Substitutions in a minibinder against nucleoside 2-deoxyribosyltransferase

The binder covers a surface formed by the target's C-terminal helix, the tail that follows it and neighbouring loops, where aliphatic side chains lie among charged ones. The target is nucleoside 2-deoxyribosyltransferase from Dolichocephalovirinae, and the binder is a 65-residue miniprotein with two helices. All structures and outcomes here come from computation, and no affinity has been measured.

Target sequence: MSHPDTKVLVAPDRDLSALSSPLPKVFLAGSIDMGEAANWQARVVDELSALPVILFNPRRPDFDTALVQDITCTPFAEQVYWELDHLDAADIVIFCFDPAGKAPVTLLELGLHARGKKCLICCPPGYWRRGNVQIIAERFGAKLVDTLDELLAAARIEIIAHDI

Starting binder sequence: DDDDDDDDDDEDEEERYEREKLERKLEYLIEVLKNHKGFSPDDLKRFEELLDKLLKKLDKLKAKQ

Folding the sequences together gives this model.
Amino acid sequence: MSHPDTKVLVAPDRDLSALSSPLPKVFLAGSIDMGEAANWQARVVDELSALPVILFNPRRPDFDTALVQDITCTPFAEQVYWELDHLDAADIVIFCFDPAGKAPVTLLELGLHARGKKCLICCPPGYWRRGNVQIIAERFGAKLVDTLDELLAAARIEIIAHDI
Amino acid sequence: DDDDDDDDDDEDEEERYEREKLERKLEYLIEVLKNHKGFSPDDLKRFEELLDKLLKKLDKLKAKQ
């Protein structure tokens, strides 16, 4: 059952009240795989919504995977700007890596925020760049786990810890 | 003499908000413990540190009463 103050903001929606909220803000970075991967974001939303939290979910059901990956393509650029703006606003960034995929944008986002944000990383054995993720997590103090169950356990603790 | 008890009301409102926030966080933390799927030894240590911090802050707020 969702907490009454919890808000889930799905790309491309923008909501100033969510951004100004005193609640902890959590961005769900990670594998989307053009809609083909298991929707780990839906599980995270379902399980974390019992806590008072603002969730930023970049995985939208209507994203057009045929968009040109170029700054001149306005719908593509707007999605990237949405992602960057909400990563910047987040108190906690969850990174979920699927070992079947490469997730190059997820790696880029980790590089941008590992130093300045509370990062919780699920990076199972078999992910093709797991060693880089492990060493970055060690260098910058990010929590690294192998499973989504472990990720959710860590996330609940950090959401509760927010503003204590 | 005008002993301004209104200071206590203003501080009590801020203290009440903080106390209620901390009490809610304590309730959520207890719920996490009941459903500790995926807990590692590091999570347990983090949980215990958080619990101790919450209880100390609540004790300070009660000691002002």

Each mutant is made from, and compared with, the best design so far, called the incumbent. Substitutions always refer to the binder, and target residues are identified as such.

The first mutant carries Tyr28Ile in helix 1, where the tyrosine hydrogen-bonds to target His3 and rests against target Leu51, Pro52 and Ile160. Bearing this substitution, the binder is predicted to bind less strongly. Isoleucine reaches only target Pro52 and Ile160, suggesting that it is too short to span the same patch.

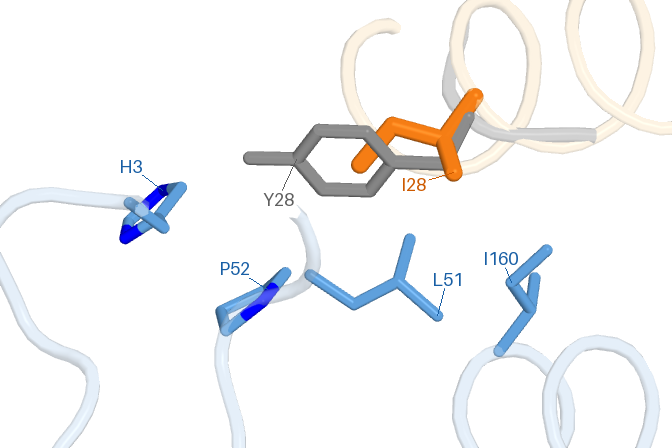
Tyr28Ile is shown with the old side chain in gray, the new one in orange and target His3, Leu51, Pro52 and Ile160 in blue. The close-ups each come from a single predicted structure, whose polar contacts are dashed; the text follows the consensus of the predictions, so the two can differ.

Val32Phe replaces a helix 1 residue that touches target Arg156. With phenylalanine installed, the design is expected to be an inferior binder. The ring meets target Ala153, Arg156 and Ile157, but binder loop residues Lys37 and Phe39 lose their contacts, so the added bulk may displace its neighbours.

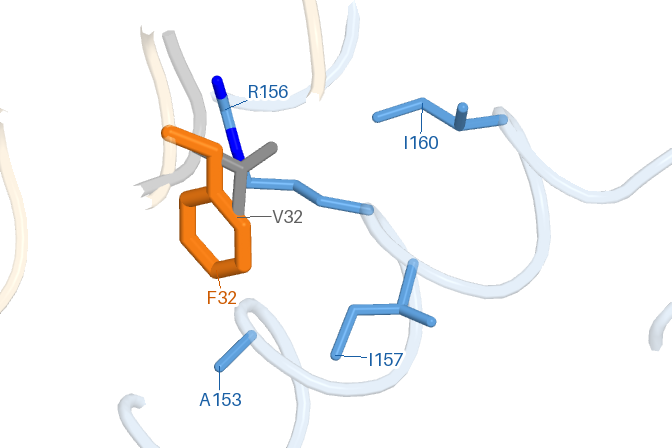
Val32Phe is shown beside target Ala153, Arg156, Ile157 and Ile160.

Lys21Leu and Arg46Gln come together. Lys21, in helix 1, forms a salt bridge and a backbone hydrogen bond with target Asp163, while Arg46, in helix 2, touches target Ile157 and pairs with target Glu158 near the like-charged target Lys118. In the prediction, this mutant outperforms the incumbent, and both substitutions are carried forward. The pose shifts: Leu21 settles against target His3, Leu23 and Pro52, binder Tyr17 gains target His3, Asp5 and Pro22, and Gln46 retains target Ile157. Leucine plausibly suits this largely nonpolar patch, although the pair alone cannot assign the credit.

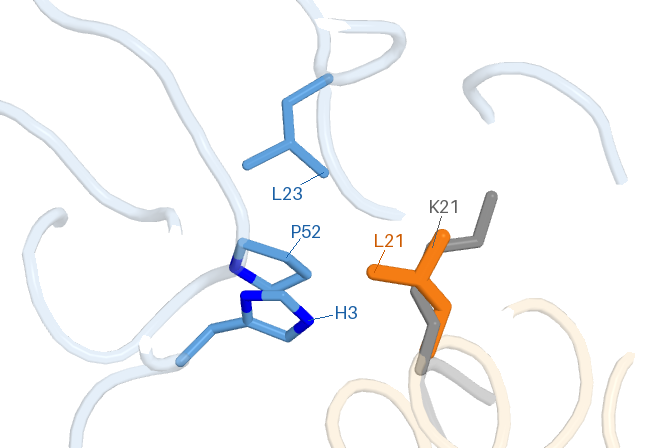
Lys21Leu is shown near target His3, Leu23 and Pro52, with the old binder laid onto the new pose.

The next mutant combines Tyr28Ile and Val32Met. Tyr28 now lies against target Ala50, Leu51, Arg156 and Ile160, hydrogen-bonding to that arginine and to the backbone of target Glu47, while Val32 only grazes target Arg156. With these changes, predicted affinity decreases. Ile28 keeps just target Leu51 and Ile160, and Met32 meets target Arg156 and Ile157. The lost hydrogen bonds may contribute, but either substitution could be responsible.

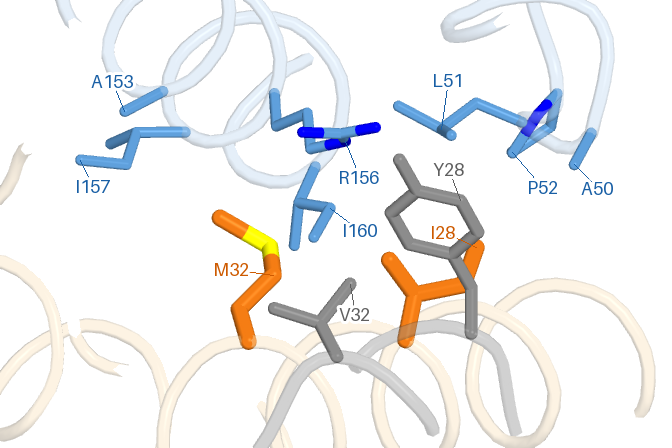
Tyr28Ile and Val32Met are shown with target Leu51, Arg156, Ile157 and Ile160.

Leu29Pro and Asp43Ser alter a helix 1 leucine that touches target Ile160 and a helix 2 aspartate that brushes target Ala153 and Ile157. They yield a binder predicted to grip less firmly than the incumbent. Pro29 still meets target Ile160 and Ser43 skims target Ala153, but binder Arg24 and Tyr28 each lose a hydrogen bond. Proline, which lacks a backbone amide hydrogen, may distort the helix that carries them.

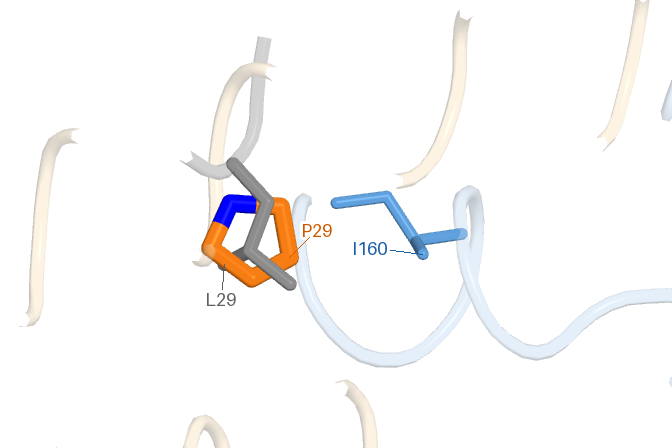
Leu29Pro is shown beside target Ile160.

Leu21Lys restores the original lysine where leucine contacts target His3, Leu23 and Pro52. Taken alone, this reversion is expected to bind far less tightly than the incumbent. The pose shifts again, Lys21 rejoins target Asp163, and binder Tyr17 leaves the target's N-terminal loops. Because Gln46 remains, the result points to Leu21 as the main source of the earlier gain, probably because it supports a better pose than the salt bridge does.

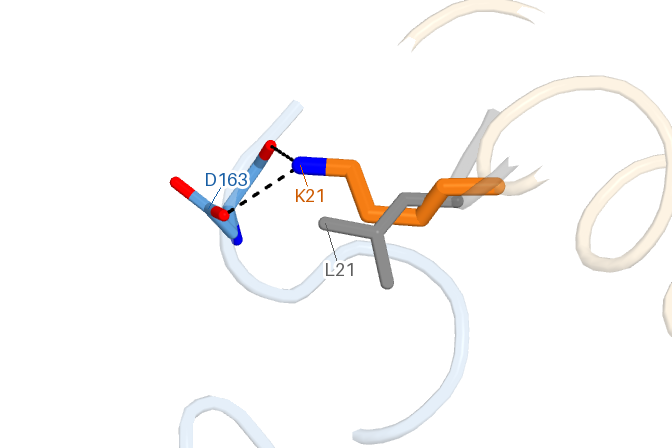
Leu21Lys is shown near target Asp163, with the old binder laid onto the new pose.

Glu18Leu changes a helix 1 residue with no persistent target contact, and the accompanying Gln46Arg changes one that touches target Ile157. Bearing both, the binder is predicted to bind much less strongly. Leu18 finds no partner, Arg46 adds a salt bridge to target Glu158, and binder Tyr17 and Arg24 lose contacts at the target's N-terminus. Those losses lie near position 18, but the two effects are not separated here.

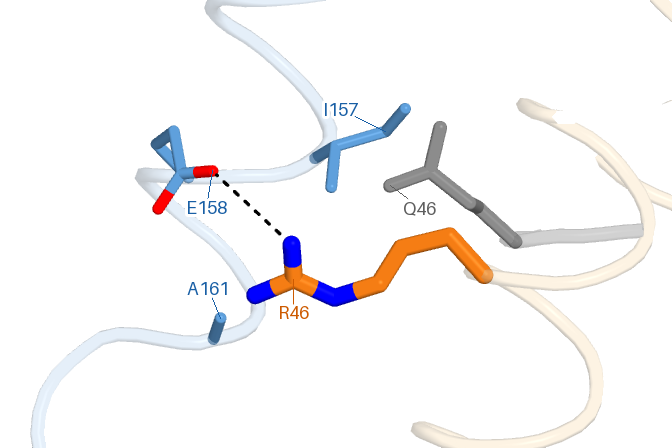
Gln46Arg is shown with target Ile157, Glu158 and Ala161.

Val32Met, by itself, lengthens the side chain that grazes target Arg156. With methionine installed, the model indicates an inferior binder. Met32 reaches target Arg156 and Ile160, while binder Tyr28 takes over backbone hydrogen bonds to target Met1 and Ala50 from binder Arg24. As with phenylalanine, a larger residue seems to gain local contact by disturbing the surrounding fit.

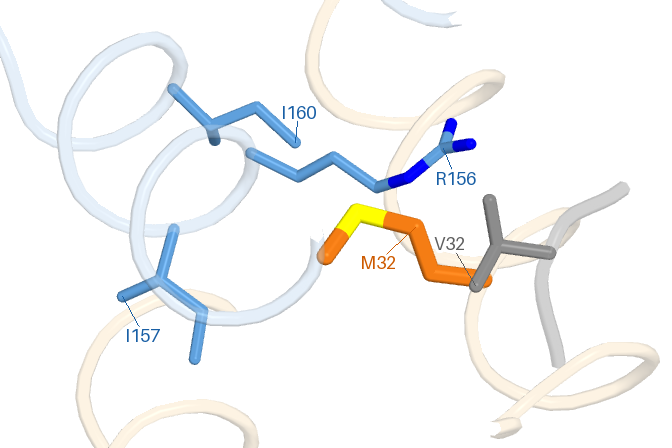
Val32Met is shown beside target Arg156, Ile157 and Ile160.

Asp12Gln, in the acidic N-terminal loop, and Lys56Ala, in helix 2, remove charges that make no lasting contact with the target. Affinity is expected to decrease. Neither new residue engages the target, and binder Arg24 no longer rests against target Met1. The contacts offer little explanation for this result.

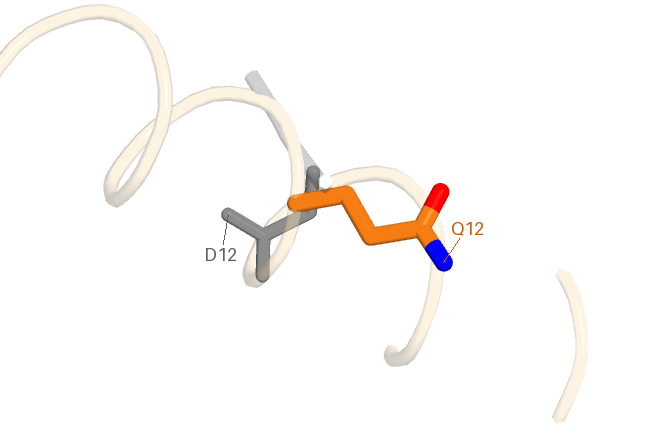
Asp12Gln is shown with no target residue close enough to be drawn.

Ser40Thr adds a methyl group in the loop between the helices, where serine has no stable target partner. It yields a binder with a far weaker predicted grip. Thr40 also has no partner, but binder Lys37 approaches the like-charged target Arg43, binder Asp43 pairs with target Lys143, and binder Arg24 loses contacts. The branched side chain may reshape the loop, although the size of the effect remains unexplained.

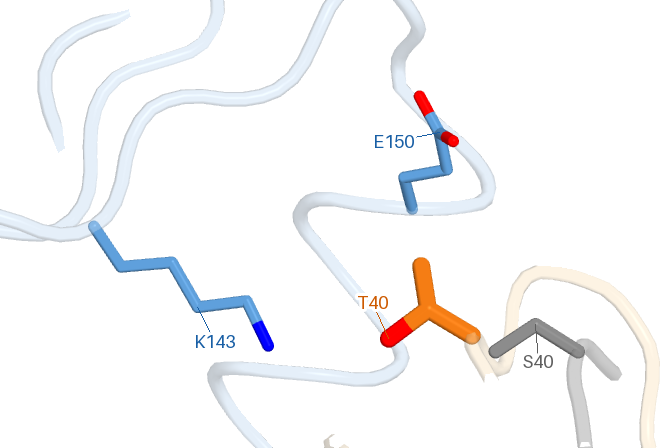
Ser40Thr is shown with target Lys143 and Glu150.

Tyr28Ala removes the ring that spans target Ala50, Leu51, Arg156 and Ile160, together with its hydrogen bonds. Taken alone, this variant is predicted to bind less tightly than the incumbent. Alanine touches only target Ile160, and binder Phe47 loses target Arg156, which probably leaves the patch poorly covered.

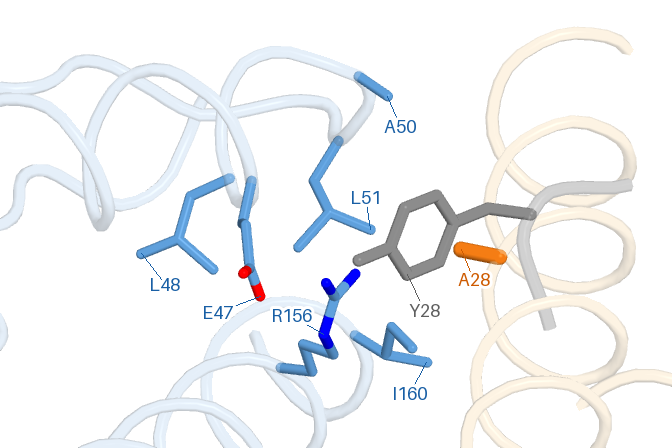
Tyr28Ala is shown with target Glu47, Ala50, Leu51, Arg156 and Ile160.

Arg24Phe is paired with Tyr28Val, which removes the same ring. Arg24, in helix 1, touches target Met1 and His3 and hydrogen-bonds to the backbones of target Met1 and Ala50. Bearing these substitutions, the binder has about the same predicted strength, and the incumbent stays. Phe24 spreads over target Met1, Ser2, His3 and Pro52, while Val28 touches only target Leu51. The new ring may compensate for the one lost a helical turn away.

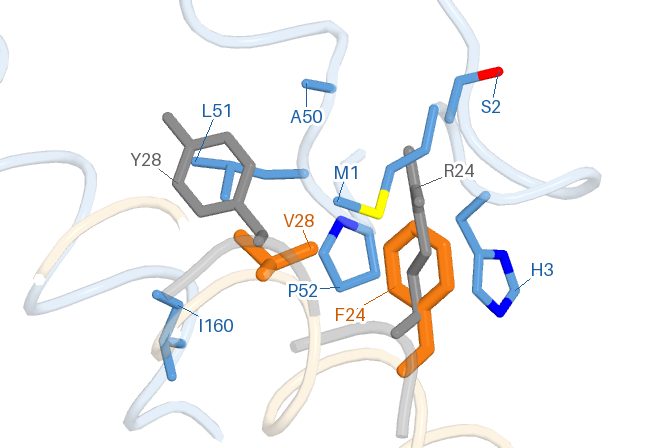
Arg24Phe and Tyr28Val are shown with target Met1, Ser2, His3, Leu51 and Pro52.

Leu54Ala shortens a helix 2 side chain that lies against the target's last residue, Ile164. With alanine installed, the design is predicted to be a superior binder and becomes the incumbent. Ala54 keeps the contact, and binder Lys25, Phe39 and Asp43 gain target Ile164, Arg156 and Ile157, respectively, although binder Arg24 releases target Met1 and Ala50. The smaller residue probably lets the binder settle more closely around the target's C-terminal end.

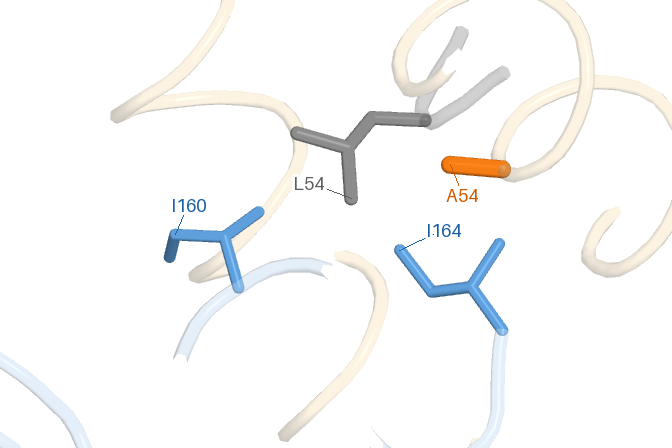
Leu54Ala is shown beside target Ile160 and Ile164.

Val32Met and Asn35Glu alter two helix 1 residues that have no regular target contact in this incumbent. In the prediction, the mutant underperforms by a wide margin. Met32 touches target Arg156 and Ile157, and Glu35 forms a salt bridge with that arginine, which binder Phe39 loses. The new side chains may be competing with a more useful aromatic contact.

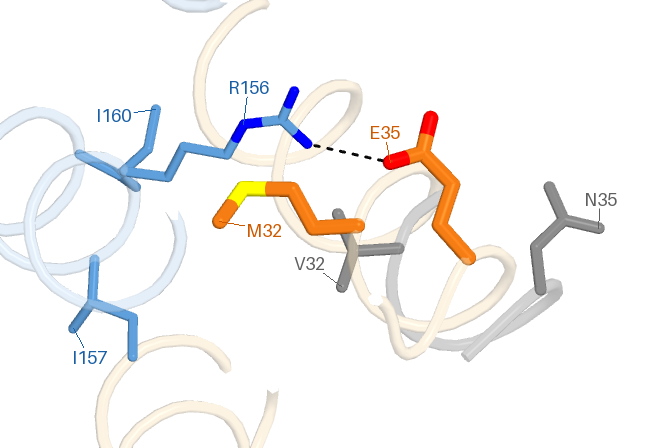
Val32Met and Asn35Glu are shown with target Arg156, Ile157 and Ile160.

Phe39Val and Phe47Asp replace a loop ring that rests on target Ala153 and Arg156 and a helix 2 ring that rests on target Ile157. Predicted affinity falls sharply. The binder cannot be placed reliably, so no new contacts can be described. Losing both rings and putting a carboxylate beside an isoleucine would plausibly undo the nonpolar packing along the target helix.

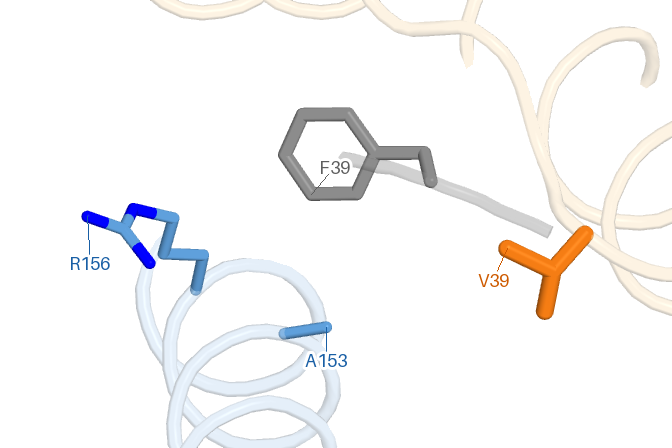
Phe39Val is shown near target Ala153 and Arg156, with the variant laid onto the earlier design's pose.

Leu21Lys and Lys56Ala change the leucine lying against target Leu23 and Pro52 and a lysine with no consistent partner. They yield a binder expected to grip far less firmly, and its position on the target is uncertain. The earlier single reversion makes Lys21 the likelier cause, though Ala56 may contribute.

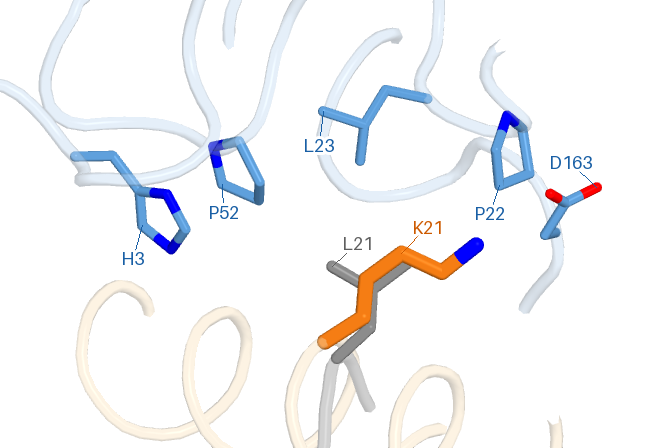
Leu21Lys is shown with target His3, Pro22, Leu23, Pro52 and Asp163.

Val32Met and Ala54Ile enlarge a valine that lacks a steady partner and the alanine touching target Ile164. Taken together, they are predicted to make binding far less tight. Met32 reaches target Arg156 and Ile160, and Ile54 still meets target Ile164, but binder Lys25 and Phe39 lose the contacts gained with alanine. This fits a preference for small residues at both sites, without showing which matters more.

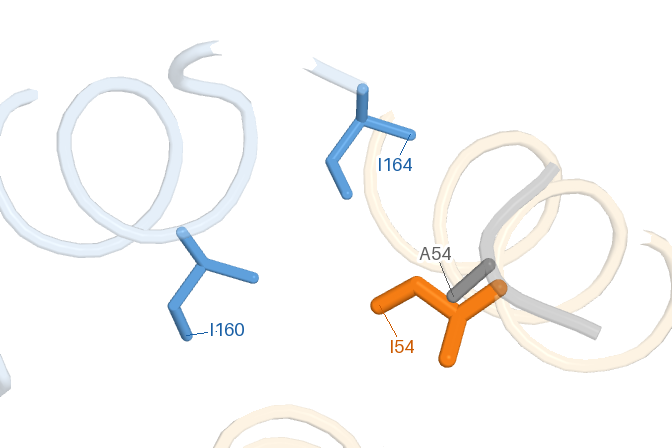
Ala54Ile is shown beside target Ile160 and Ile164.

Gln46Arg, by itself, replaces the glutamine resting on target Ile157. Bearing this substitution, the binder is predicted to bind with essentially unchanged strength, and glutamine is retained. Arginine keeps the contact and adds a salt bridge to target Glu158, whose benefit may be offset by the cost of shedding water. The result implicates Glu18Leu in the earlier loss with this substitution, although the backgrounds differ.

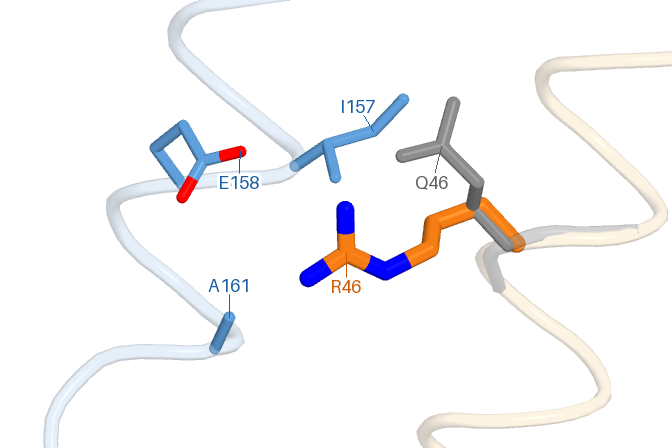
Gln46Arg is shown beside target Ile157, Glu158 and Ala161.

Tyr28Phe removes the hydroxyl from a ring touching target Leu51 and Ile160, and Leu50Ile reshapes a helix 2 residue touching target Ile157 and Ala161. With both installed, the design is expected to be a markedly inferior binder. Phe28 keeps the ring's contacts, whereas Ile50 loses target Ile157. Branching nearer the backbone may spoil that fit, but a role for the hydroxyl cannot be excluded.

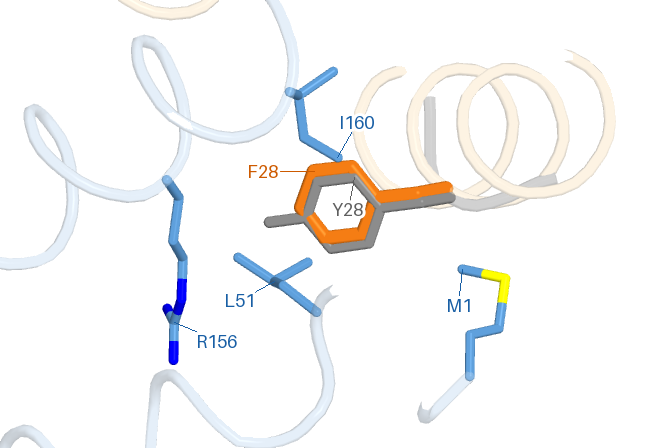
Tyr28Phe is shown with target Met1, Leu51, Arg156 and Ile160.

The best design overall carries Lys21Leu, Arg46Gln and Leu54Ala. It is predicted to bind far better than the starting design, and its interface is modelled with confidence.

Final binder sequence: DDDDDDDDDDEDEEERYERELLERKLEYLIEVLKNHKGFSPDDLKQFEELLDKALKKLDKLKAKQ

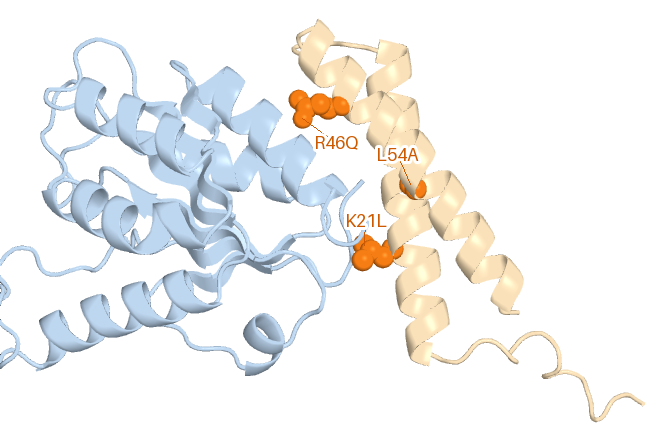
The whole final complex is shown with the target in pale blue, the binder in pale orange and the side chains that differ from the start as orange spheres.

The predictions favor a binder with a largely nonpolar face that bridges the target's N-terminal loops and its C-terminal helix. At one end they favor leucine at binder position 21, against target Leu23 and Pro52, in a pose that lets binder Tyr17 reach target His3, Asp5 and Pro22. In the middle, binder Lys25, Tyr28 and Leu29 surround target Ile160, with the lysine hydrogen-bonding to the target backbone. Position 28 prefers tyrosine, and a smaller residue is tolerated only in the mutant that also has Phe24. Binder Phe39, Phe47 and Leu50 cover target Ala153, Arg156, Ile157 and Ala161 and appear best kept, though the evidence comes from paired substitutions. Small side chains are favored at two binder sites, alanine at 54 and valine at 32, while position 46 accepts glutamine or arginine.

The predictions disfavor lysine at 21, extra bulk at 32 or 54 and threonine at 40 and, less certainly, leucine at 18, proline at 29 and aspartate at 47. Added salt bridges bring no evident benefit in these mutants, and the modelled gains come with nonpolar side chains sized to let their neighbours reach the target too.